The target is an antibiotic biosynthesis monooxygenase from Pseudomonadota.

Target sequence (its residues carry no prefix): MSKKLYCIAEFAPKAGREQELFELLMSLEPLTLREDGCVRYRVTRQVKHQQAPTLSKFSIVFNEEWASIEAFEEHCKQPYIAEFFKKYVETPETALTDDCNVRVFSDQI

Starting antibody Fv (heavy chain H:, light chain L:, each numbered sequentially): VH: QVQLVQSGAEVKKPGASVKVSCKAFGYTFIVSIIHWVRQAPGQGLEWVGWIPIFAGSTKYAQKFQGRVTMTRDTSISTAYMELSRLRSDDTAVYYCARSRSLSGSLAFDVWGQGTMVTVSS VL: DIQMTQSPSSVSASVGDRVTIACRASQDIRNWLNWYQQRPGKAPQLLIYAASNLQSGVPSRFSGSGSGTDFTLTINSLQPEDFATYYCQQDKKLPFTFGGGTKLEIK

Here is the predicted structure of the unmutated complex.
Amino acid sequence: MSKKLYCIAEFAPKAGREQELFELLMSLEPLTLREDGCVRYRVTRQVKHQQAPTLSKFSIVFNEEWASIEAFEEHCKQPYIAEFFKKYVETPETALTDDCNVRVFSDQI
Amino acid sequence: QVQLVQSGAEVKKPGASVKVSCKAFGYTFIVSIIHWVRQAPGQGLEWVGWIPIFAGSTKYAQKFQGRVTMTRDTSISTAYMELSRLRSDDTAVYYCARSRSLSGSLAFDVWGQGTMVTVSS
Amino acid sequence: DIQMTQSPSSVSASVGDRVTIACRASQDIRNWLNWYQQRPGKAPQLLIYAASNLQSGVPSRFSGSGSGTDFTLTINSLQPEDFATYYCQQDKKLPFTFGGGTKLEIK
Repeated sequence: MSKKLYCIAEFAPKAGREQELFELLMSLEPLTLREDGCVRYRVTRQVKHQQAPTLSKFSIVFNEEWASIEAFEEHCKQPYIAEFFKKYVETPETALTDDCNVRVFSDQI
Repeated sequence: QVQLVQSGAEVKKPGASVKVSCKAFGYTFIVSIIHWVRQAPGQGLEWVGWIPIFAGSTKYAQKFQGRVTMTRDTSISTAYMELSRLRSDDTAVYYCARSRSLSGSLAFDVWGQGTMVTVSS
Repeated sequence: DIQMTQSPSSVSASVGDRVTIACRASQDIRNWLNWYQQRPGKAPQLLIYAASNLQSGVPSRFSGSGSGTDFTLTINSLQPEDFATYYCQQDKKLPFTFGGGTKLEIK
């Protein structure tokens, strides 16, 4: 029985690199939207608002929804996803981020 | 101005290889996907394959698998398509085309001028 | 592979006419259907993306509609520069595939 999975991928951009990181992350959207089981995949920027007074260092967030955990796991194996994290998150010489977190959630226990 | 400029026409014999280049101008190359599309004389359009530029991970239409290689050099904003073991039915204009996210679409919003490849004995 | 069937294969029309071109996918492609115009000797140019969105710089006489498997390109008030070949193309699933084309000729 497949559970729907929600994912929040958060990125703290290096100083002066936010626009570059945002554009690169946006370029992943059409690739991922064509994967089996991808329901939603949208990169967004943090907005200042008086009803949301706490600001996060993770100013760029992917909002993701997957039809199953298996679909999410297959996404993580995609070569273009693996290359993105290796080059722009994990490798200091080319990284565009100071920090990155991937958090998963389900509304079905 | 955003444009893709391709290398010049090629005449080849059957069994040879051809490598076509596609140089990008006026935009951030690494955030795009380069597609290759061919058109035989008097015929329609046929997708050959793609290369997402930052990742370099290629996908090819099945009929070209094993004969086509797509690469890029990000230092000079150039994509390449190499087609080997050429046959006369590979005679076509080869286009490179860019896609970027357009409301989730991968529509080809910029095209190169095309490169005529003629395969004849 | 998703097969794209375009009809008619050719159409004769006069300046000022309304022309409709149909495109059918062999399976559901949601709204991931694009339209291109190709003038003789030139590269194709994007007209419509995601079924109904007009590309920047394209005249408003062009419109696209449909979803699922059945799509339509409409040209209202045909102009001399619109005599060209038109292709639909799906970008839902690899390999991406094109319709066979519709040649629009002056009557």

Every structure and outcome here comes from computational prediction, and none has been measured.

## Trial 1

With H:S57G, H:G104S and H:L106F, predicted binding drops sharply from that of the starting design, which remains the parent sequence. In the parent, the H:G104 backbone hydrogen-bonds to target R34, H:L106 rests against P30 and R34, and H:S57 only grazes P79 and Y80. The variant has no reliable pose. Crowding around R34 is plausible, but no single replacement can be blamed.

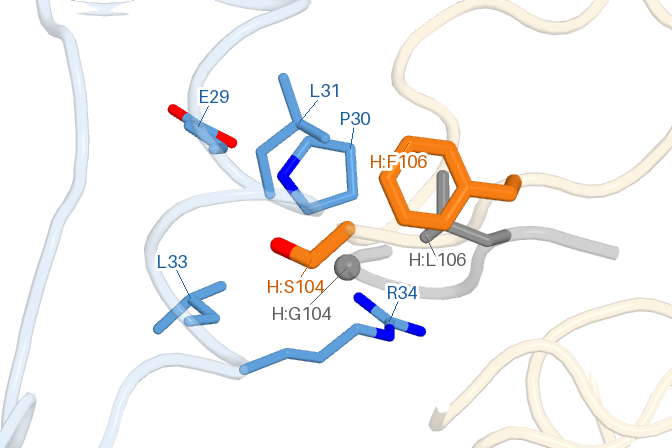
H:L106F and H:G104S near target P30 and R34, with old side chains gray, new ones orange and target residues blue. Each close-up shows one of several predicted models, with close polar atoms joined by dashes; the text follows the consensus of the predictions, so the two can differ.

## Trial 2

Per the model, H:F54L probably impairs recognition severely. The parent's CDR-H2 phenylalanine sits in a hydrophobic patch formed by target L24, L28, Y80, F84 and Y88. Leucine is also hydrophobic, yet the variant cannot be placed with confidence, which suggests that it is a poor substitute for the broad aromatic ring.

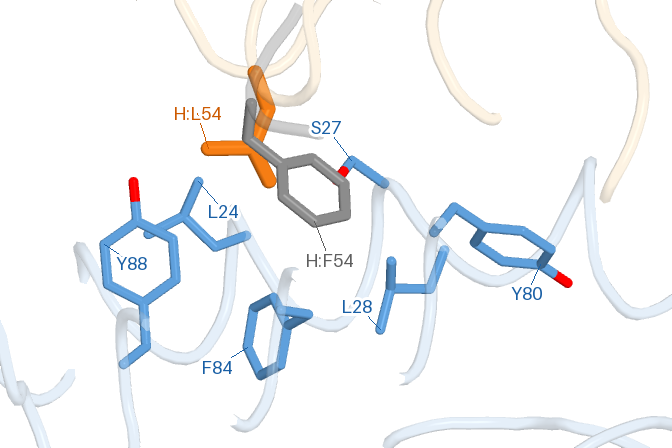
H:F54L beside target L24, L28, Y80, F84 and Y88.

## Trial 3

The replacement modeled here is H:P52I, and it appears to enhance binding greatly, so it enters the parent sequence. Both side chains contact target L31. Nearby, the H:F54 backbone gains a hydrogen bond to K87, although H:R72 also comes close to that like charge. Isoleucine may fit L31 better, or removing proline may let CDR-H2 settle differently.

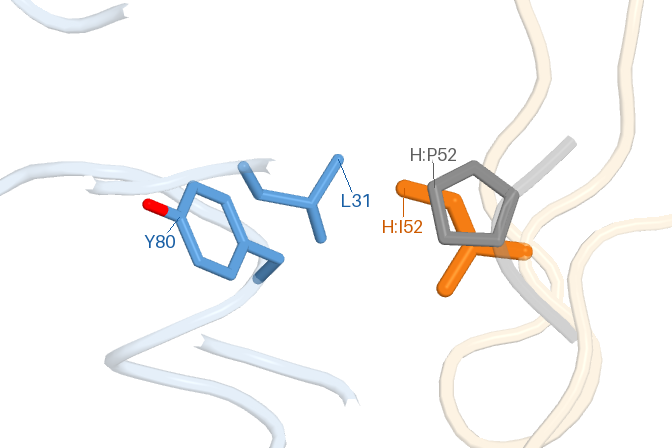
H:P52I with target L31 and Y80.

## Trial 4

Against the parent sequence, H:S101A is predicted to be about equivalent, and it is not kept. Serine and alanine both lie against target P30, so the hydroxyl seems to add little in this background.

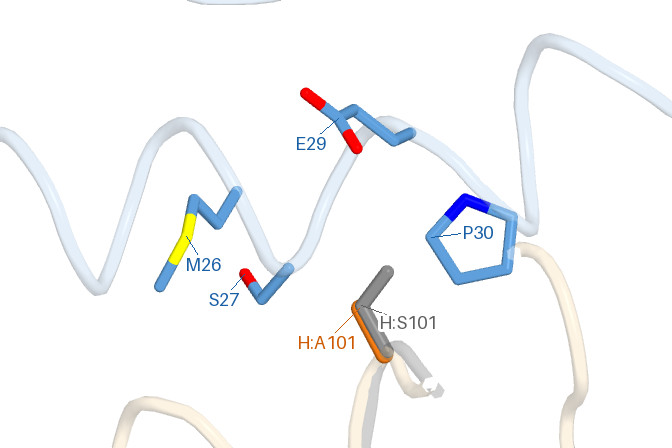
H:S101A near target M26, S27, E29 and P30.

## Trial 5

Predicted binding by the H:F54V, H:G104K, H:S105R variant trails far behind the parent sequence. No dependable pose emerges. Valine removes the ring that contacts target L24, L28, F84 and Y88. The other replacements put long, positive side chains where H:G104 bonds to R34 and H:S105 brushes it. Lost packing and charge repulsion could both contribute.

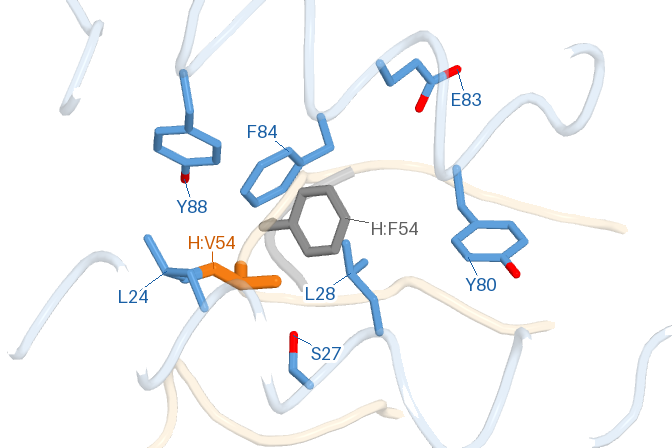
H:F54V beside target L24, L28, F84 and Y88.

## Trial 6

With H:S105G, L:W32F and L:K92Q, binding drops, per the model. The light-chain aromatic ring still meets target R34, H:G105 still skims P30 and R34, and L:Q92 touches R34 as lightly as the lysine does. The smaller ring may cover the arginine less well, but the contacts do not explain the loss.

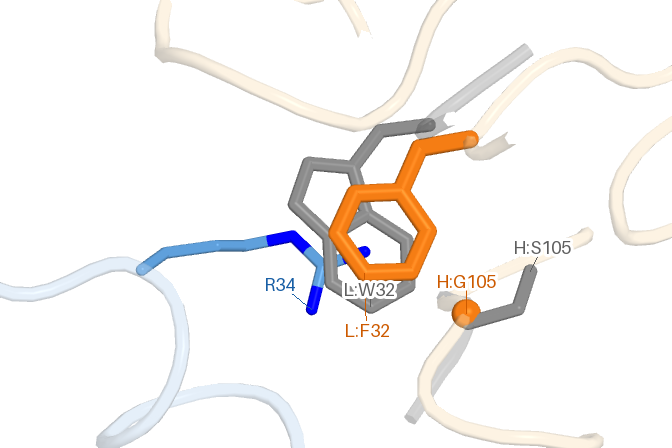
L:W32F and H:S105G around target R34.

## Trial 7

Per the model, combining H:A55W, H:S101W and H:G104F probably damages recognition badly. In the parent sequence these small residues meet target E83, P30 and R34, respectively. The variant has no trustworthy pose, possibly because there is too little room for three large rings.

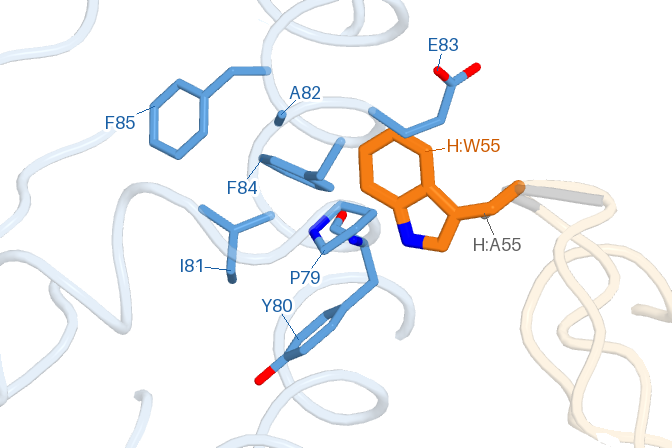
H:A55W, overlaid on the parent's pose, near target Y80, E83 and F84.

## Trial 8

Modeled together, H:F54E, H:R100L and L:F96L appear to enhance binding, and all three join the parent sequence. H:E54 gives up the ring's contacts with target L24, L28 and F84. It forms a salt bridge with K87 in place of the backbone bond, and hydrogen-bonds to Y88 while still lying against it.

Elsewhere, H:T28 and H:S101 gain hydrogen bonds to E23 and E29, respectively, and H:R72 is no longer close to K87. H:I33 loses its packing with L31, as does H:A55 with E83. Positions H:100 and L:96 make no consistent target contact before or after, so the glutamate is the most visible explanation, though this trial does not isolate it.

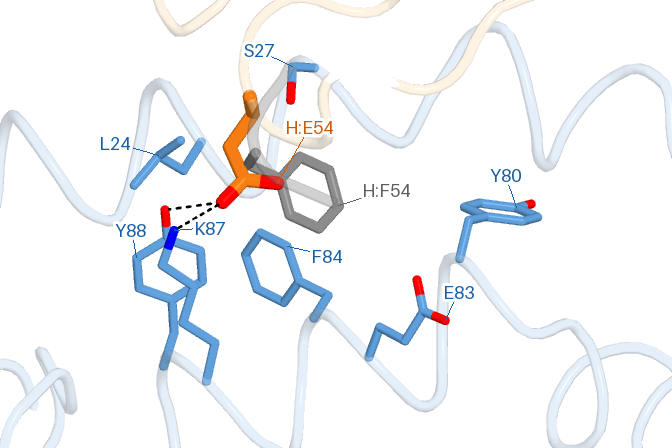
H:F54E with target L24, F84, K87 and Y88.

## Trial 9

Relative to the parent sequence, H:T28R, H:S101H and L:W32I give a much worse prediction. H:R28 trades a hydrogen bond to target E23 for a salt bridge and also reaches E20. However, H:H101 keeps only M26, losing P30 and the bond to E29, while L:I32 scarcely reaches R34 where tryptophan covers both L33 and R34. These losses seem to outweigh the new charge pair.

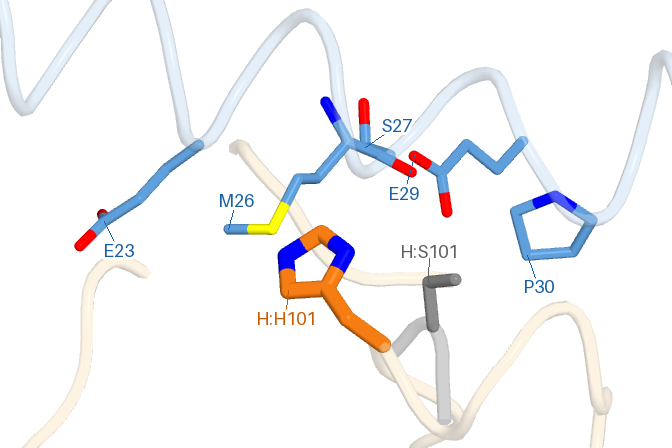
H:S101H near target M26, E29 and P30.

## Trial 10

Computed binding by the H:S57I variant falls short of the parent sequence. Serine has no persistent target contact here, whereas isoleucine leans on Y80. The added hydrophobic contact does not account for the decline; perhaps a beta-branched residue suits this part of CDR-H2 poorly.

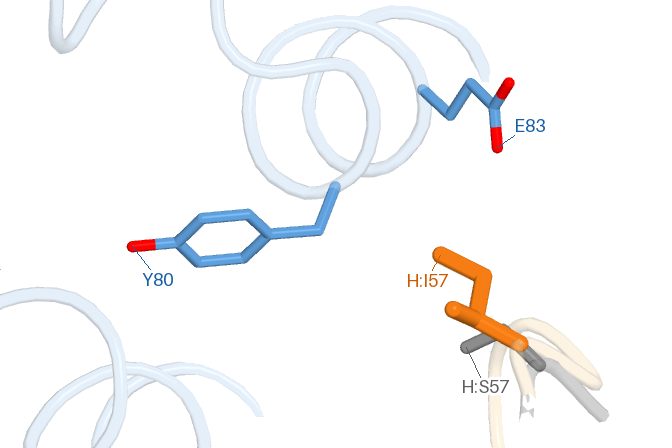
H:S57I beside target Y80 and E83.

## Trial 11

With H:I33Y, H:G104N and H:S105I, modeled binding falls steeply. The variant cannot be positioned reliably. In the parent sequence, H:I33 has no stable contact, H:G104 bonds to target R34 through its backbone, and H:S105 grazes P30 and R34. All three replacements add bulk, and losing glycine may also restrict the shape of CDR-H3.

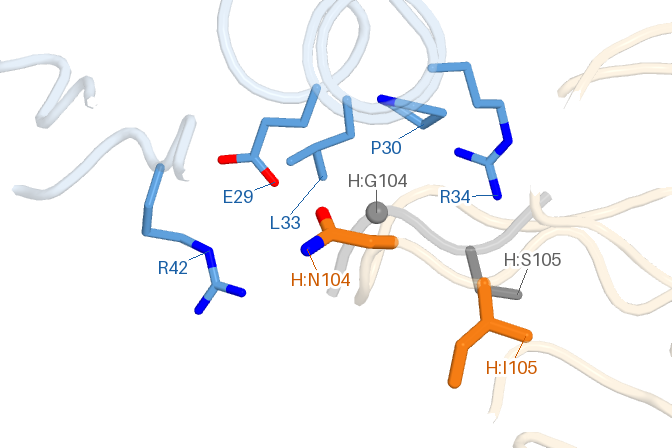
H:G104N and H:S105I near target P30, L33 and R34.

## Trial 12

Per the model, H:I30T, H:S105A and L:D91Y probably weaken recognition greatly. H:I30 and H:S105 touch the target only lightly, but L:D91 holds R34 through both a salt bridge and a backbone hydrogen bond. Removing that negative charge is a likely cause, although there is no credible pose to check.

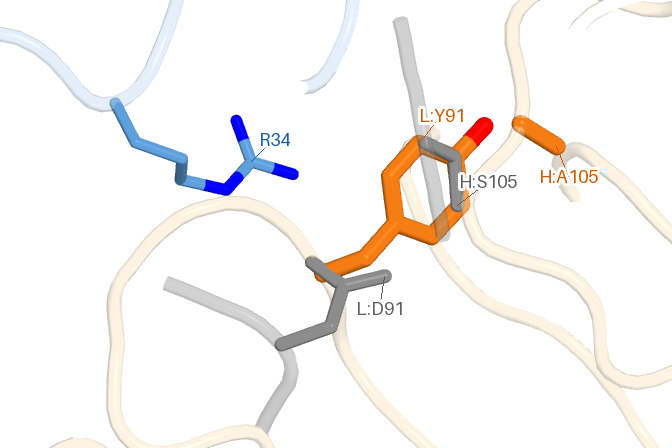
L:D91Y and H:S105A around target R34.

## Trial 13

Here H:S105Q is modeled alone, and it appears to impair binding severely. Serine brushes target P30 and R34, and glutamine only P30. H:S101 switches its hydrogen bond from E29 to the M26 backbone, the H:G104 backbone gains one to E29, and H:E54 picks up L24. This suggests that the longer side chain shifts how CDR-H3 sits, so even a position with little contact can matter.

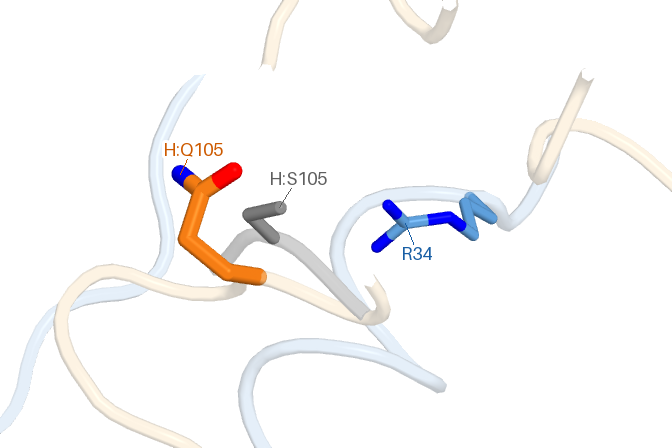
H:S105Q beside target R34.

## Trial 14

Compared with the parent sequence, H:I33L, H:I52V and L:W32F are predicted to be worse. H:V52 keeps the contact with target L31, which H:L33 just reaches. L:F32 retains R34 but loses L33, and the bond from H:T28 to E23 disappears. Smaller side chains at H:52 and L:32 may pack less completely, though their effects cannot be separated.

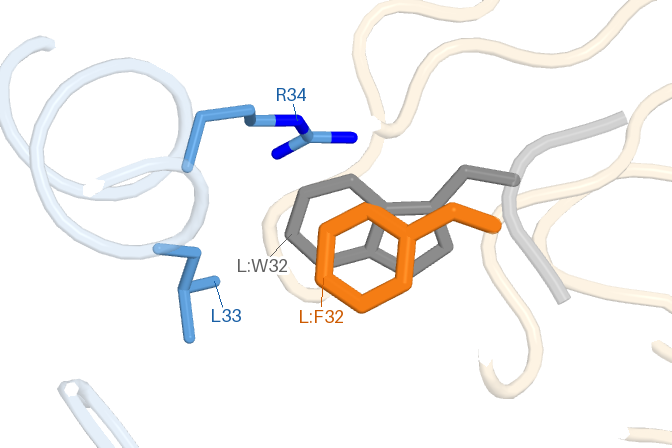
L:W32F with target L33 and R34.

## Trial 15

Expected binding by the H:I30Y, L:R30Y, L:D91G variant lags far behind the parent sequence. Its pose is uncertain. In the parent, H:I30 and L:R30 merely skim target Y88 and L33, respectively, while L:D91 pairs with R34. As in trial 12, loss of the carboxylate is a reasonable but unproven explanation.

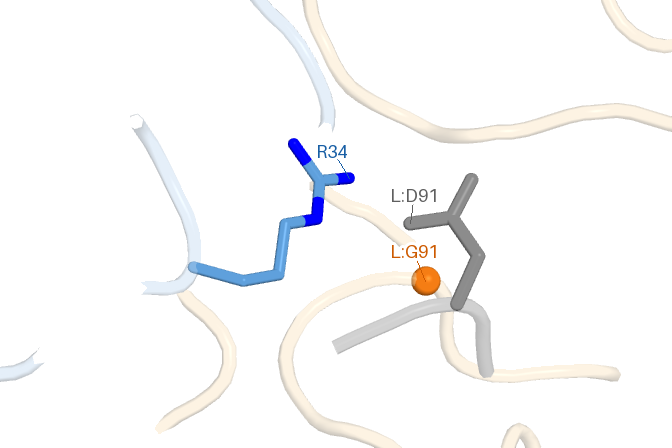
L:D91G beside target R34.

## Trial 16

With H:V31Y, H:E54F and H:S101A, predicted binding drops. H:Y31 contacts target E23 and L24, as valine does. H:F54 regains L24, L28 and F84, H:I33 meets L31, and H:I52 and H:A55 reach Y80. In exchange, the K87 salt bridge and Y88 hydrogen bond vanish. H:A101 lies against S27 and P30 without bonding to E29, and H:T28 loses its bond to E23. The extra packing apparently does not repay the lost polar interactions.

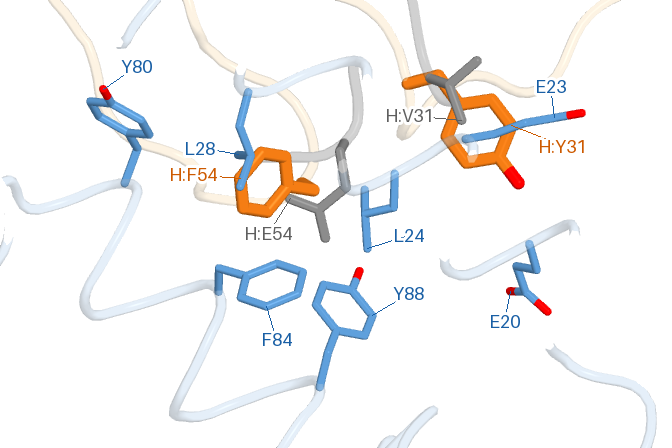
H:E54F and H:V31Y near target E23, L24, F84 and Y88.

## What the predictions favor

The best design in the series is that of trial 8, which carries H:P52I, H:F54E, H:R100L and L:F96L. It ranks far above the start and has a confidently predicted interface.

Its sequence: VH: QVQLVQSGAEVKKPGASVKVSCKAFGYTFIVSIIHWVRQAPGQGLEWVGWIIIEAGSTKYAQKFQGRVTMTRDTSISTAYMELSRLRSDDTAVYYCARSLSLSGSLAFDVWGQGTMVTVSS VL: DIQMTQSPSSVSASVGDRVTIACRASQDIRNWLNWYQQRPGKAPQLLIYAASNLQSGVPSRFSGSGSGTDFTLTINSLQPEDFATYYCQQDKKLPLTFGGGTKLEIK

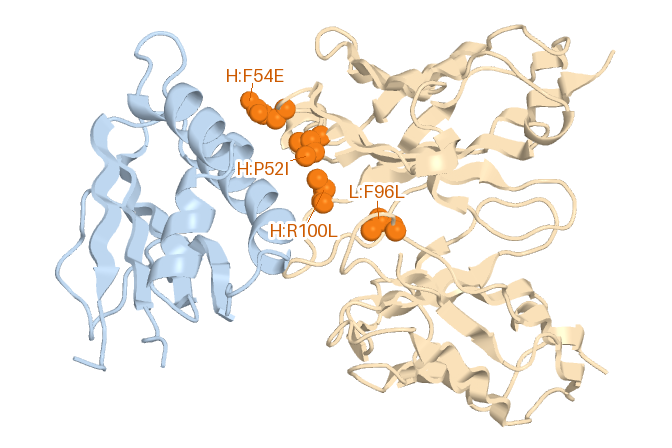
The whole final complex, with the target pale blue, the binder pale orange and side chains that differ from the start as orange spheres.

The predictions favor a binder that surrounds R34 on this largely helical site, with an acid at L:91, tryptophan at L:32, leucine at H:106 and a glycine backbone at H:104. Those positions are only ever replaced in combination, so their individual importance is inferred. Target L31 is best served by hydrophobic packing from H:W50 and H:I52, and that isoleucine is the one gain shown by a single replacement.

Around this core, the preferred design uses matched polar groups: glutamate at H:54 for K87 and Y88, serine at H:101 for E29, and threonine at H:28 for E23, with H:V31 packed against E23 and L24. Phenylalanine is a workable alternative at H:54. The predictions argue against leucine there, isoleucine at H:57 and glutamine at H:105. They also disfavor combinations that enlarge H:101 or H:104, shrink L:W32 or remove the charge of L:D91.